Reshaping a minibinder against TonB

How can a small protein grip the edge of a β-sheet where oily side chains lie among lysines and arginines? It has backbone hydrogen bonds to satisfy, nonpolar surface to cover and charges to accommodate. The target here is the energy transducer TonB from an unclassified Hymenobacter.

Target sequence: MVKPDEPARPVGGTEAFFAWIQENQKYPALARQRKVEGRVMMEFIVEKDGSLVEPKVIKRLGSGLDEEALRLIKAAPKWTPARYKGQPMKQKMVLPVVFQL

Starting binder, 94 residues: MSEIIEVETEEEVIEKLAELLGGDEEVREAVKFALEEAFDDEDDDVTYIALIWPDDDKPERGFTILDFIPWKDEDGNIYLEILDKNIIYKLKKK

The two are predicted to dock like this:
Amino acid sequence: MVKPDEPARPVGGTEAFFAWIQENQKYPALARQRKVEGRVMMEFIVEKDGSLVEPKVIKRLGSGLDEEALRLIKAAPKWTPARYKGQPMKQKMVLPVVFQL
Amino acid sequence: MSEIIEVETEEEVIEKLAELLGGDEEVREAVKFALEEAFDDEDDDVTYIALIWPDDDKPERGFTILDFIPWKDEDGNIYLEILDKNIIYKLKKK
């Protein structure tokens, strides 16, 4: 296995990526009515071109939140891909999409 | 210089990494998922995995990142390197 010397990162940094998630989430009406909050755990791959592909929900919250988390990952800006000696490579990511009212 | 820590079980690795991230049940579950994915040889599109975990309830305020680098030696011992923490966990193959 070739170890990357440069890990994949969101353009603008991790803080900017999660701020984008907060600013762009559309809280489902059912989840708001039921006051459902928490973390939807997501898995996805950062491709060699920086695109986010194969998103999967690892831990569900229900009430439409899982679908909103998927939408957000699919709509997110590209990341900078992982690299080894300047050559781009894939990296799998695990992270929470946080929903708070 | 990485520190090598011998452990007997994957559960010990999960416990130690979860403590680094704050030690609650949700963190433990996230670490377990990431560690299981790191050792899954059936993923032919992925070479390594990272876990990104927010430092508090407002994720825009800070994050911890764990990049998981697994390998095996000739004797079958399994190693998990945590790149950002300069730690290597060694599981003895039975």
């Amino acid at each position: 296995m070739v170890k990357p010397d440069e890990p994949a990162r969101p353009v603008g940094g991790t803080e900017a990526f999660f701020a984008w998630i907060q600013e762009n989430q559309k809280y489902p009406a059912l989840a708001r009515q039921r006051k459902v909050e928490g973390r939807v755990m997501m898995e996805f791959i950062v491709e060699k071109d920086g695109s986010l592909v194969e998103p999967k929900v690892i831990k569900r919250l229900g009430s439409g939140l899982d679908e909103e988390a998927l939408r957000l990952i699919k709509a997110a800006p590209k990341w900078t891909p992982a690299r080894y000696k300047g050559q781009p490579m894939k990296q799998k990511m695990v992270l929470p999409v946080v929903f708070q009212l | 210089m990485s520190e090598i820590i011998e452990v007997e079980t994957e559960e010990e690795v999960i416990e130690k990494l979860a403590e680094l991230l704050g030690g609650d049940e949700e963190v433990r579950e996230a670490v377990k998922f990431a560690l299981e994915e790191a050792f899954d040889d059936e993923d032919d599109d992925v070479t390594y995995i990272a876990l990104i975990w927010p430092d508090d309830d407002k994720p825009e305020r800070g994050f911890t990142i764990l990049d998981f680098i697994p390998w095996k030696d000739e004797d079958g011992n399994i190693y998990l390197e945590i790149l950002d923490k300069n730690i290597i966990y060694k599981l003895k193959k039975k």

All structures and changes in binding below come from computation, with nothing measured. Each mutant is made from the incumbent, the best binder so far, and judged against it.

Can I order I52M with I65T without worrying about losing binding? No, predicted binding drops. In the binder's second strand, which pairs with the target, Ile52 touches target Phe18, Trp79, Met93 and Leu95. Methionine trades Phe18 for Thr14, while Thr65, in the third strand, only grazes the target Arg9 that isoleucine lay against. Either loss of packing could be responsible.

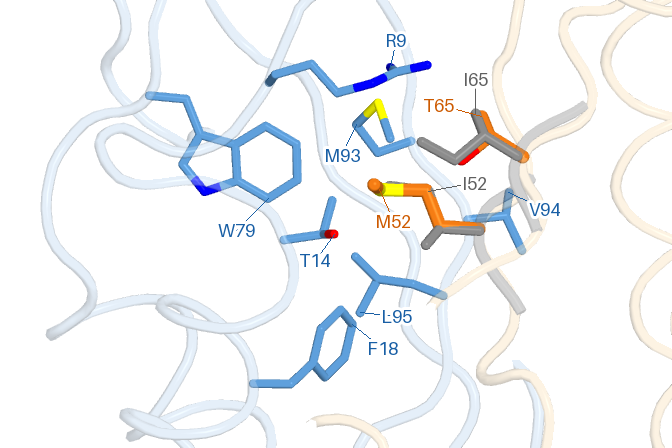
I52M and I65T near target Arg9, Phe18 and Trp79, with old side chains gray, new ones orange and target residues blue. Only one of the repeated predictions is pictured each time, with dashes for its possible hydrogen bonds; some don't hold up in repeat predictions, and the text doesn't count them.

Is A30S a gain, a loss or neutral for binding? A predicted loss. From the binder's second helix, serine presses on target Met41, which alanine hardly reaches, and the binder's Glu26 loses its salt bridge to target Lys59. A hydroxyl may be a poor partner for methionine's nonpolar side chain.

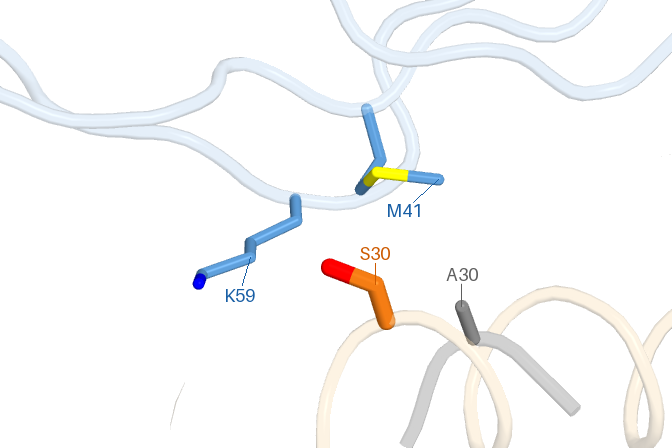
A30S beside target Met41 and Lys59.

Does E60Y favour binding or disfavour it? The prediction favours it. The binder's loop residue Glu60 just brushes target Glu15, a like charge, whereas tyrosine rests on target Phe18 and Val98. Covering these nonpolar groups with a ring probably explains the gain, which comes even though the binder's Glu26 parts from target Lys59. This mutant becomes the incumbent.

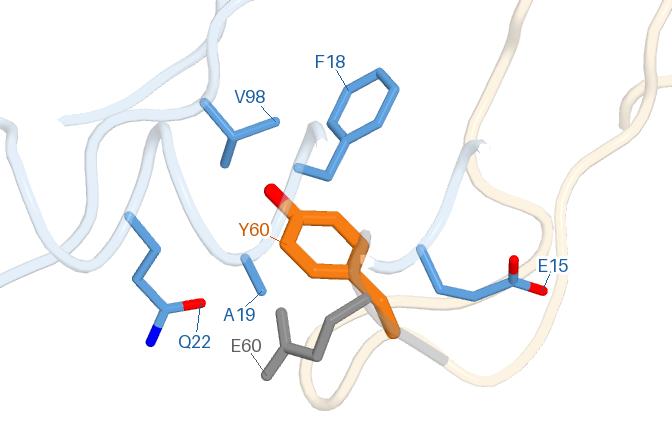
E60Y among target Glu15, Phe18 and Val98.

True or false: E26W, I52W and D67Y together would cost the binder some binding. True, and the predicted loss is large. No reliable bound structure emerges, so the new contacts are unknown. The swaps remove salt bridges from the binder's Glu26 and Asp67 to target Arg39 and Arg9, and put a bulky ring where Ile52 fits. Lost charge pairing and crowding are both plausible causes.

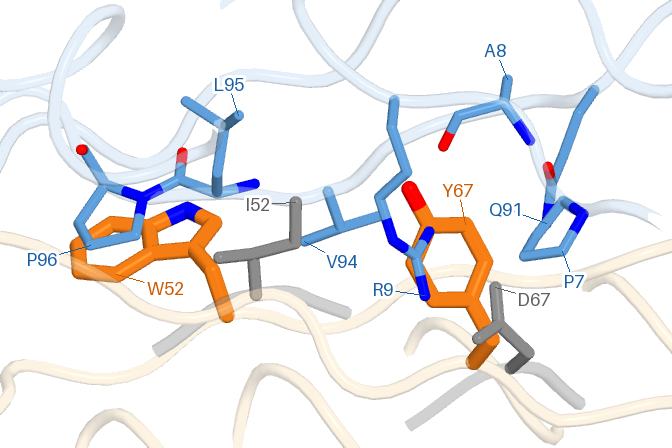
I52W and D67Y laid onto the earlier design's pose, near target Arg9, Gln91 and Leu95.

Is F33Y with Y48F safe to order? Yes, predicted binding improves. On the binder's second helix, Tyr33 keeps phenylalanine's packing against target Glu43, Ile58 and Val94 and adds a hydrogen bond to Glu43. The binder's loop residue 48, now without its hydroxyl, gives up hydrogen bonds to the backbone of target Val2 and Lys3 and settles against Pro4, Pro7, Ala82 and Gln91. Each ring seems suited to its surroundings, though the credit cannot be divided. Both swaps enter the incumbent.

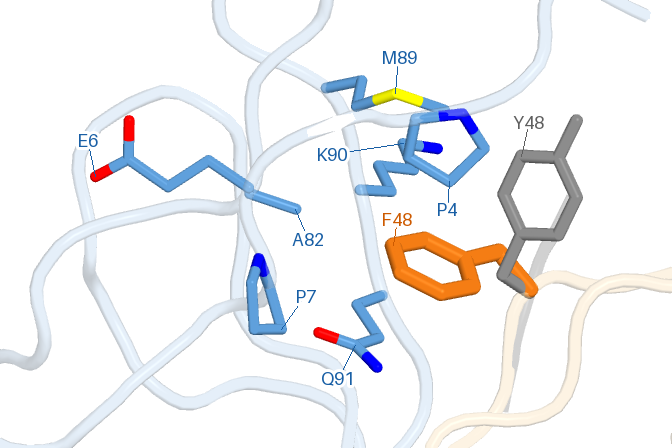
Y48F near target Pro4, Pro7, Ala82 and Gln91.

How would you label F48L with D67S: gain, loss or neutral? A large computed loss. The binder's Leu48 retains target Pro4 and Gln91 but misses Pro7 and Ala82. Ser67, in its third strand, loses aspartate's salt bridge to target Arg9, hydrogen bond to Gln91 and contact with Pro7. Both smaller side chains appear to leave useful surface unengaged.

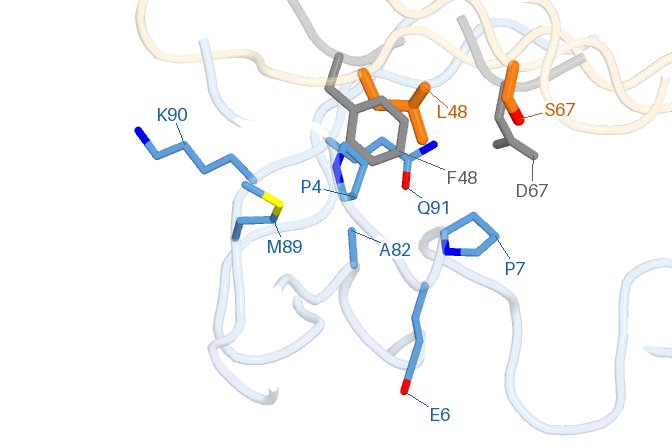
F48L and D67S near target Pro4, Pro7 and Gln91.

Does W71Y help binding or hinder it? Neither, the prediction suggests. This position in the binder's third strand has no lasting contact with the target with either ring, which probably explains the tolerance. The incumbent stays.

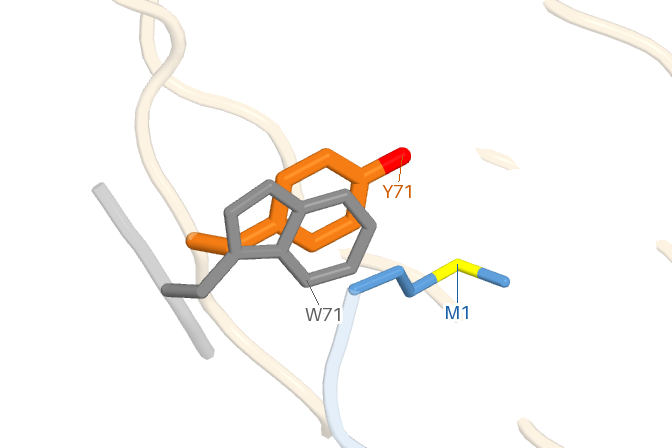
W71Y with target Met1.

True or false: E81K would weaken binding. False; predicted binding is about the same. Reversing this charge in the binder's fourth strand removes a salt bridge to target Lys3. That pair may be worth little, or new contacts may compensate, since the binder's Asp56 now pairs with target Arg39 and its Trp71 meets Lys3. The swap is not kept.

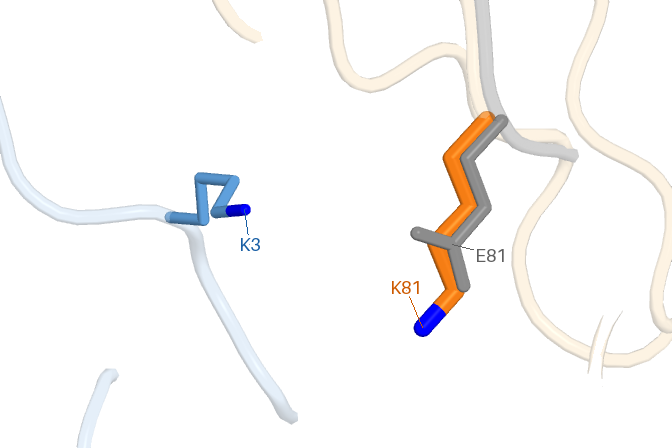
E81K beside target Lys3.

Can I order E37H, F48K and I52V together and keep binding? No, predicted binding falls sharply. On the binder's helix, His37 replaces a salt bridge to target Lys92 with a hydrogen bond involving backbone. Its Lys48 loses target Pro4, Pro7 and Ala82, and its shorter Val52 no longer reaches target Trp79 or Met93. The pairing between strands survives, suggesting that backbone bonds alone are not enough.

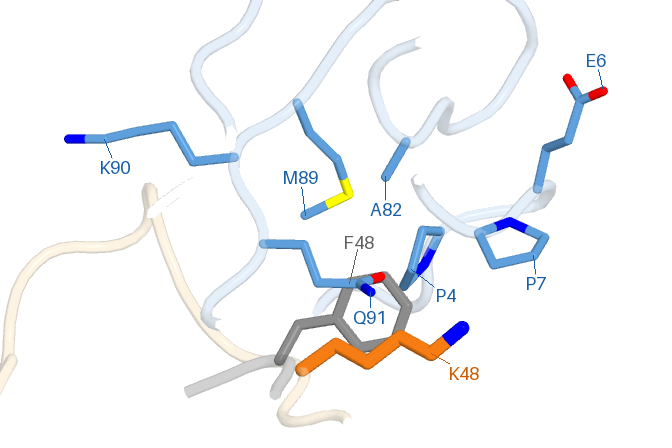
F48K near target Pro4, Pro7 and Gln91.

Where does L51K with E81P fall: gain, loss or neutral? A large predicted loss. The model finds no dependable way to seat this mutant. The binder's Leu51 covers target Val94, an awkward place for a charge, and proline may distort the binder's fourth strand. Losing the salt bridge to target Lys3 seems an insufficient explanation, because E81K loses it too.

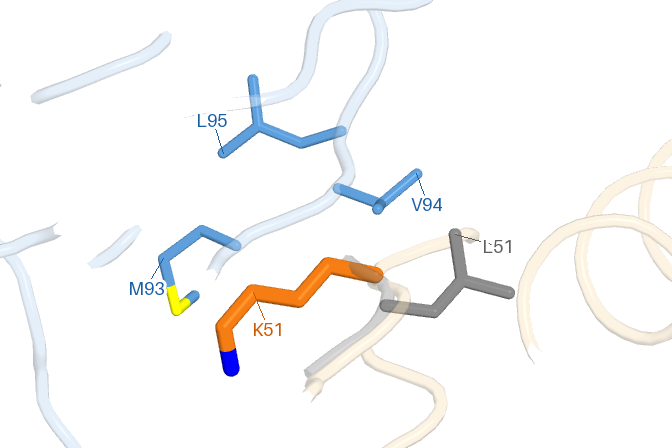
L51K beside target Met93, Val94 and Leu95.

Does A50L favour binding or disfavour it? It strongly disfavours it in the prediction. The binder's Ala50 sits in the paired strand, bonding through its backbone to target Lys92 and Val94 and touching Met93. Leucine keeps all of these, while contacts shift in the binder's preceding loop. The contacts do not explain so large a drop, but a reasonable inference is that the site has little room beyond a methyl group.

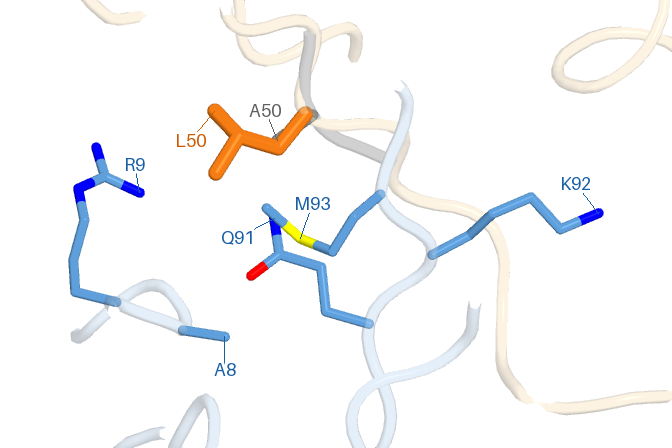
A50L near target Gln91, Lys92 and Met93.

True or false: E37V, F48I and I52H together would cost binding. True, the computed cost is heavy. The binder's Val37 touches target Glu43, Lys92 and Val94 but cannot form a salt bridge, and its Tyr33 loses the hydrogen bond to Glu43. Its Ile48 lets go of target Ala82, and His52 brings polar nitrogens among target Phe18, Trp79 and Met93. Any of these could outweigh the added packing.

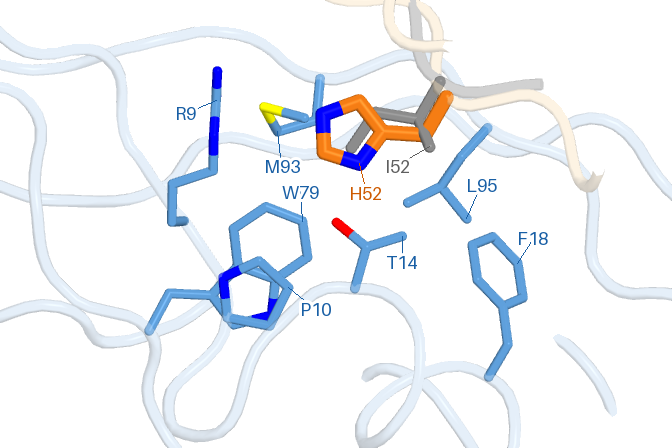
I52H among target Phe18, Trp79, Met93 and Leu95.

Could I order I52N with F63W without risking binding? No, binding is expected to drop steeply. The binder shifts on the target, and its Asn52 leaves the nonpolar pocket, merely skimming target Arg39 and Val98. Trp63, in the binder's third strand, keeps target Phe18 but exchanges Thr14 and Glu15 for Val98. A polar amide in the pocket, a larger ring nearby, or both may force the move.

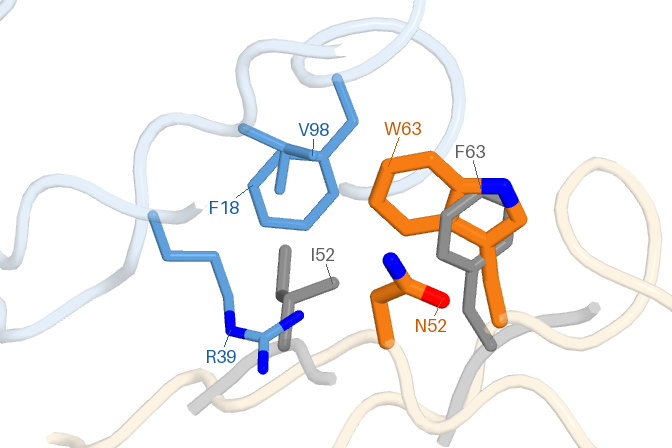
I52N and F63W near target Phe18, Arg39 and Val98, with the old binder laid onto the new pose.

Is the combination of D45E, I49V and D56E a gain, a loss or neutral? A predicted gain. Neither of the binder's two loop positions holds a steady target contact before or after. In the paired strand, Val49 keeps target Lys92 but releases Val94, which the binder's Ala34 now touches. The binder's Phe48 also moves from target Pro7, Ala82 and Gln91 toward Val2. The smaller valine may let the helix settle closer, but the contacts give no clear cause. All three swaps join the incumbent.

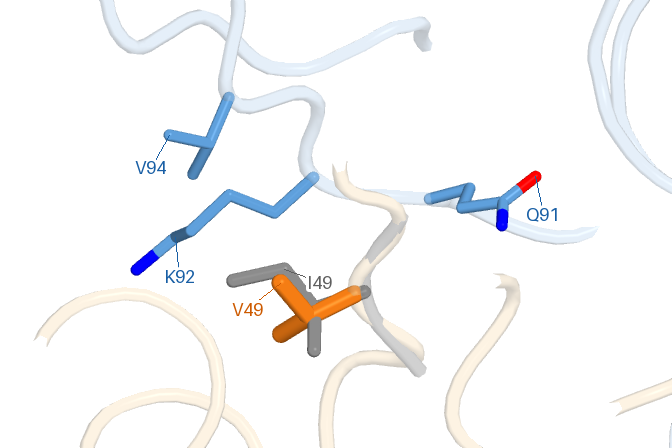
I49V beside target Gln91, Lys92 and Val94.

Do I52F, W53E and D67Q together favour binding or disfavour it? They disfavour it heavily in the model. The binder sits differently, with Phe52 out of the pocket and against target Pro96. Its Glu53 retains none of tryptophan's packing on target Arg39, Met41 and Pro96, and its neutral Gln67 loses the links to target Arg9 and Gln91. Several anchors go at once, so none can be singled out.

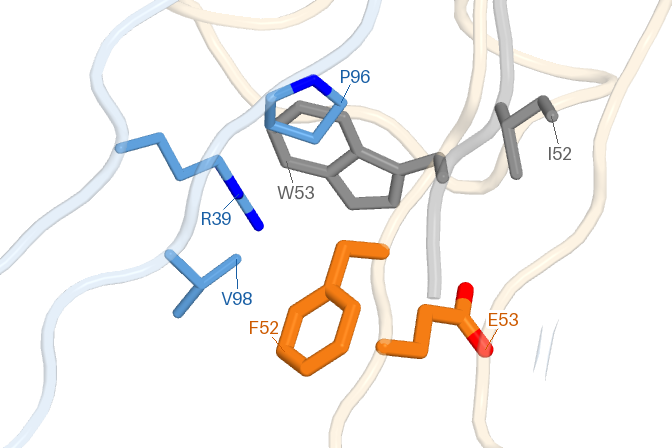
I52F and W53E near target Arg39, Pro96 and Val98, with the old binder laid onto the new pose.

True or false: L51F with E81I would give up some binding. True, and by a wide predicted margin. The binder's Phe51 still touches target Val94, but its helix residues Tyr33 and Ala34 no longer do. Its Ile81 trades the salt bridge to target Lys3 for contact with Met1. Since E81K is tolerated, the likelier cause is the ring wedging the helix away, though neither swap is tested alone.

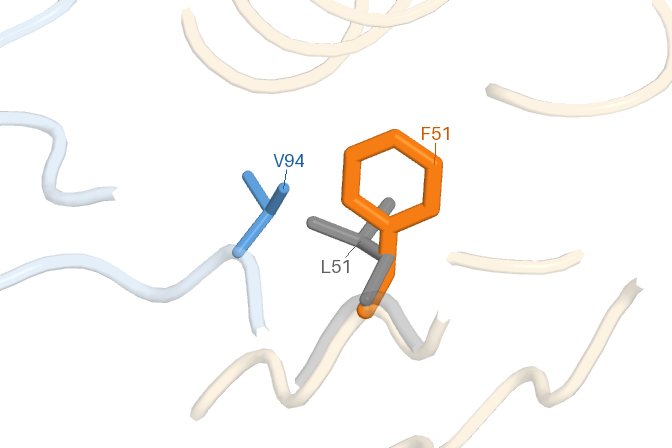
L51F against target Val94.

The best design overall carries F33Y, D45E, Y48F, I49V, D56E and E60Y. It is predicted to bind far better than the start, and its interface is modelled with confidence.

Final binder: MSEIIEVETEEEVIEKLAELLGGDEEVREAVKYALEEAFDDEDDEVTFVALIWPDEDKPYRGFTILDFIPWKDEDGNIYLEILDKNIIYKLKKK

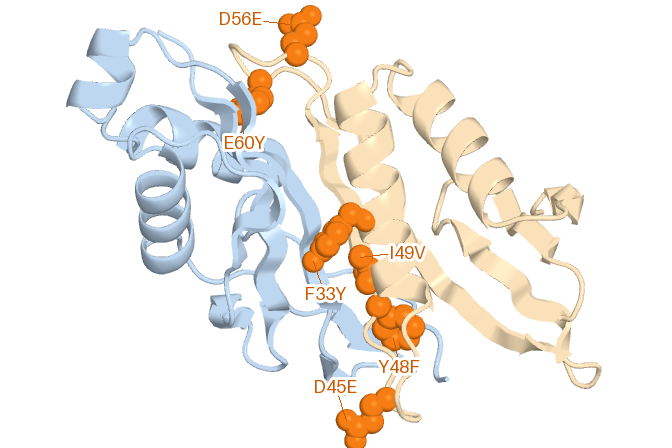
The final complex, with the target pale blue, the binder pale orange and side chains that differ from the start as orange spheres.

What does this target want from a binder? The predictions favour a strand paired with target Lys92 and Val94 and lined with closely fitting nonpolar side chains. That means a small alanine at binder position 50, leucine at 51 over target Val94, isoleucine at 52 against target Phe18, Trp79 and Met93, and tryptophan at 53 on target Arg39, Met41 and Pro96.

Around that strand they favour rings: binder Tyr60 and Phe63 on target Phe18, binder Tyr33 bonded to target Glu43, and binder Phe48 by target Pro4. Acids at binder positions 26, 37 and 67 pair with target Arg39, Lys92 and Arg9, while 71 and 81 each tolerate a swap.

The predictions argue most directly against extra bulk at binder position 50 and a hydroxyl at 30. They also discourage replacing the binder's Leu51, Ile52 or Phe48, or its paired acids at 26, 37 and 67, though that evidence comes only from combined swaps.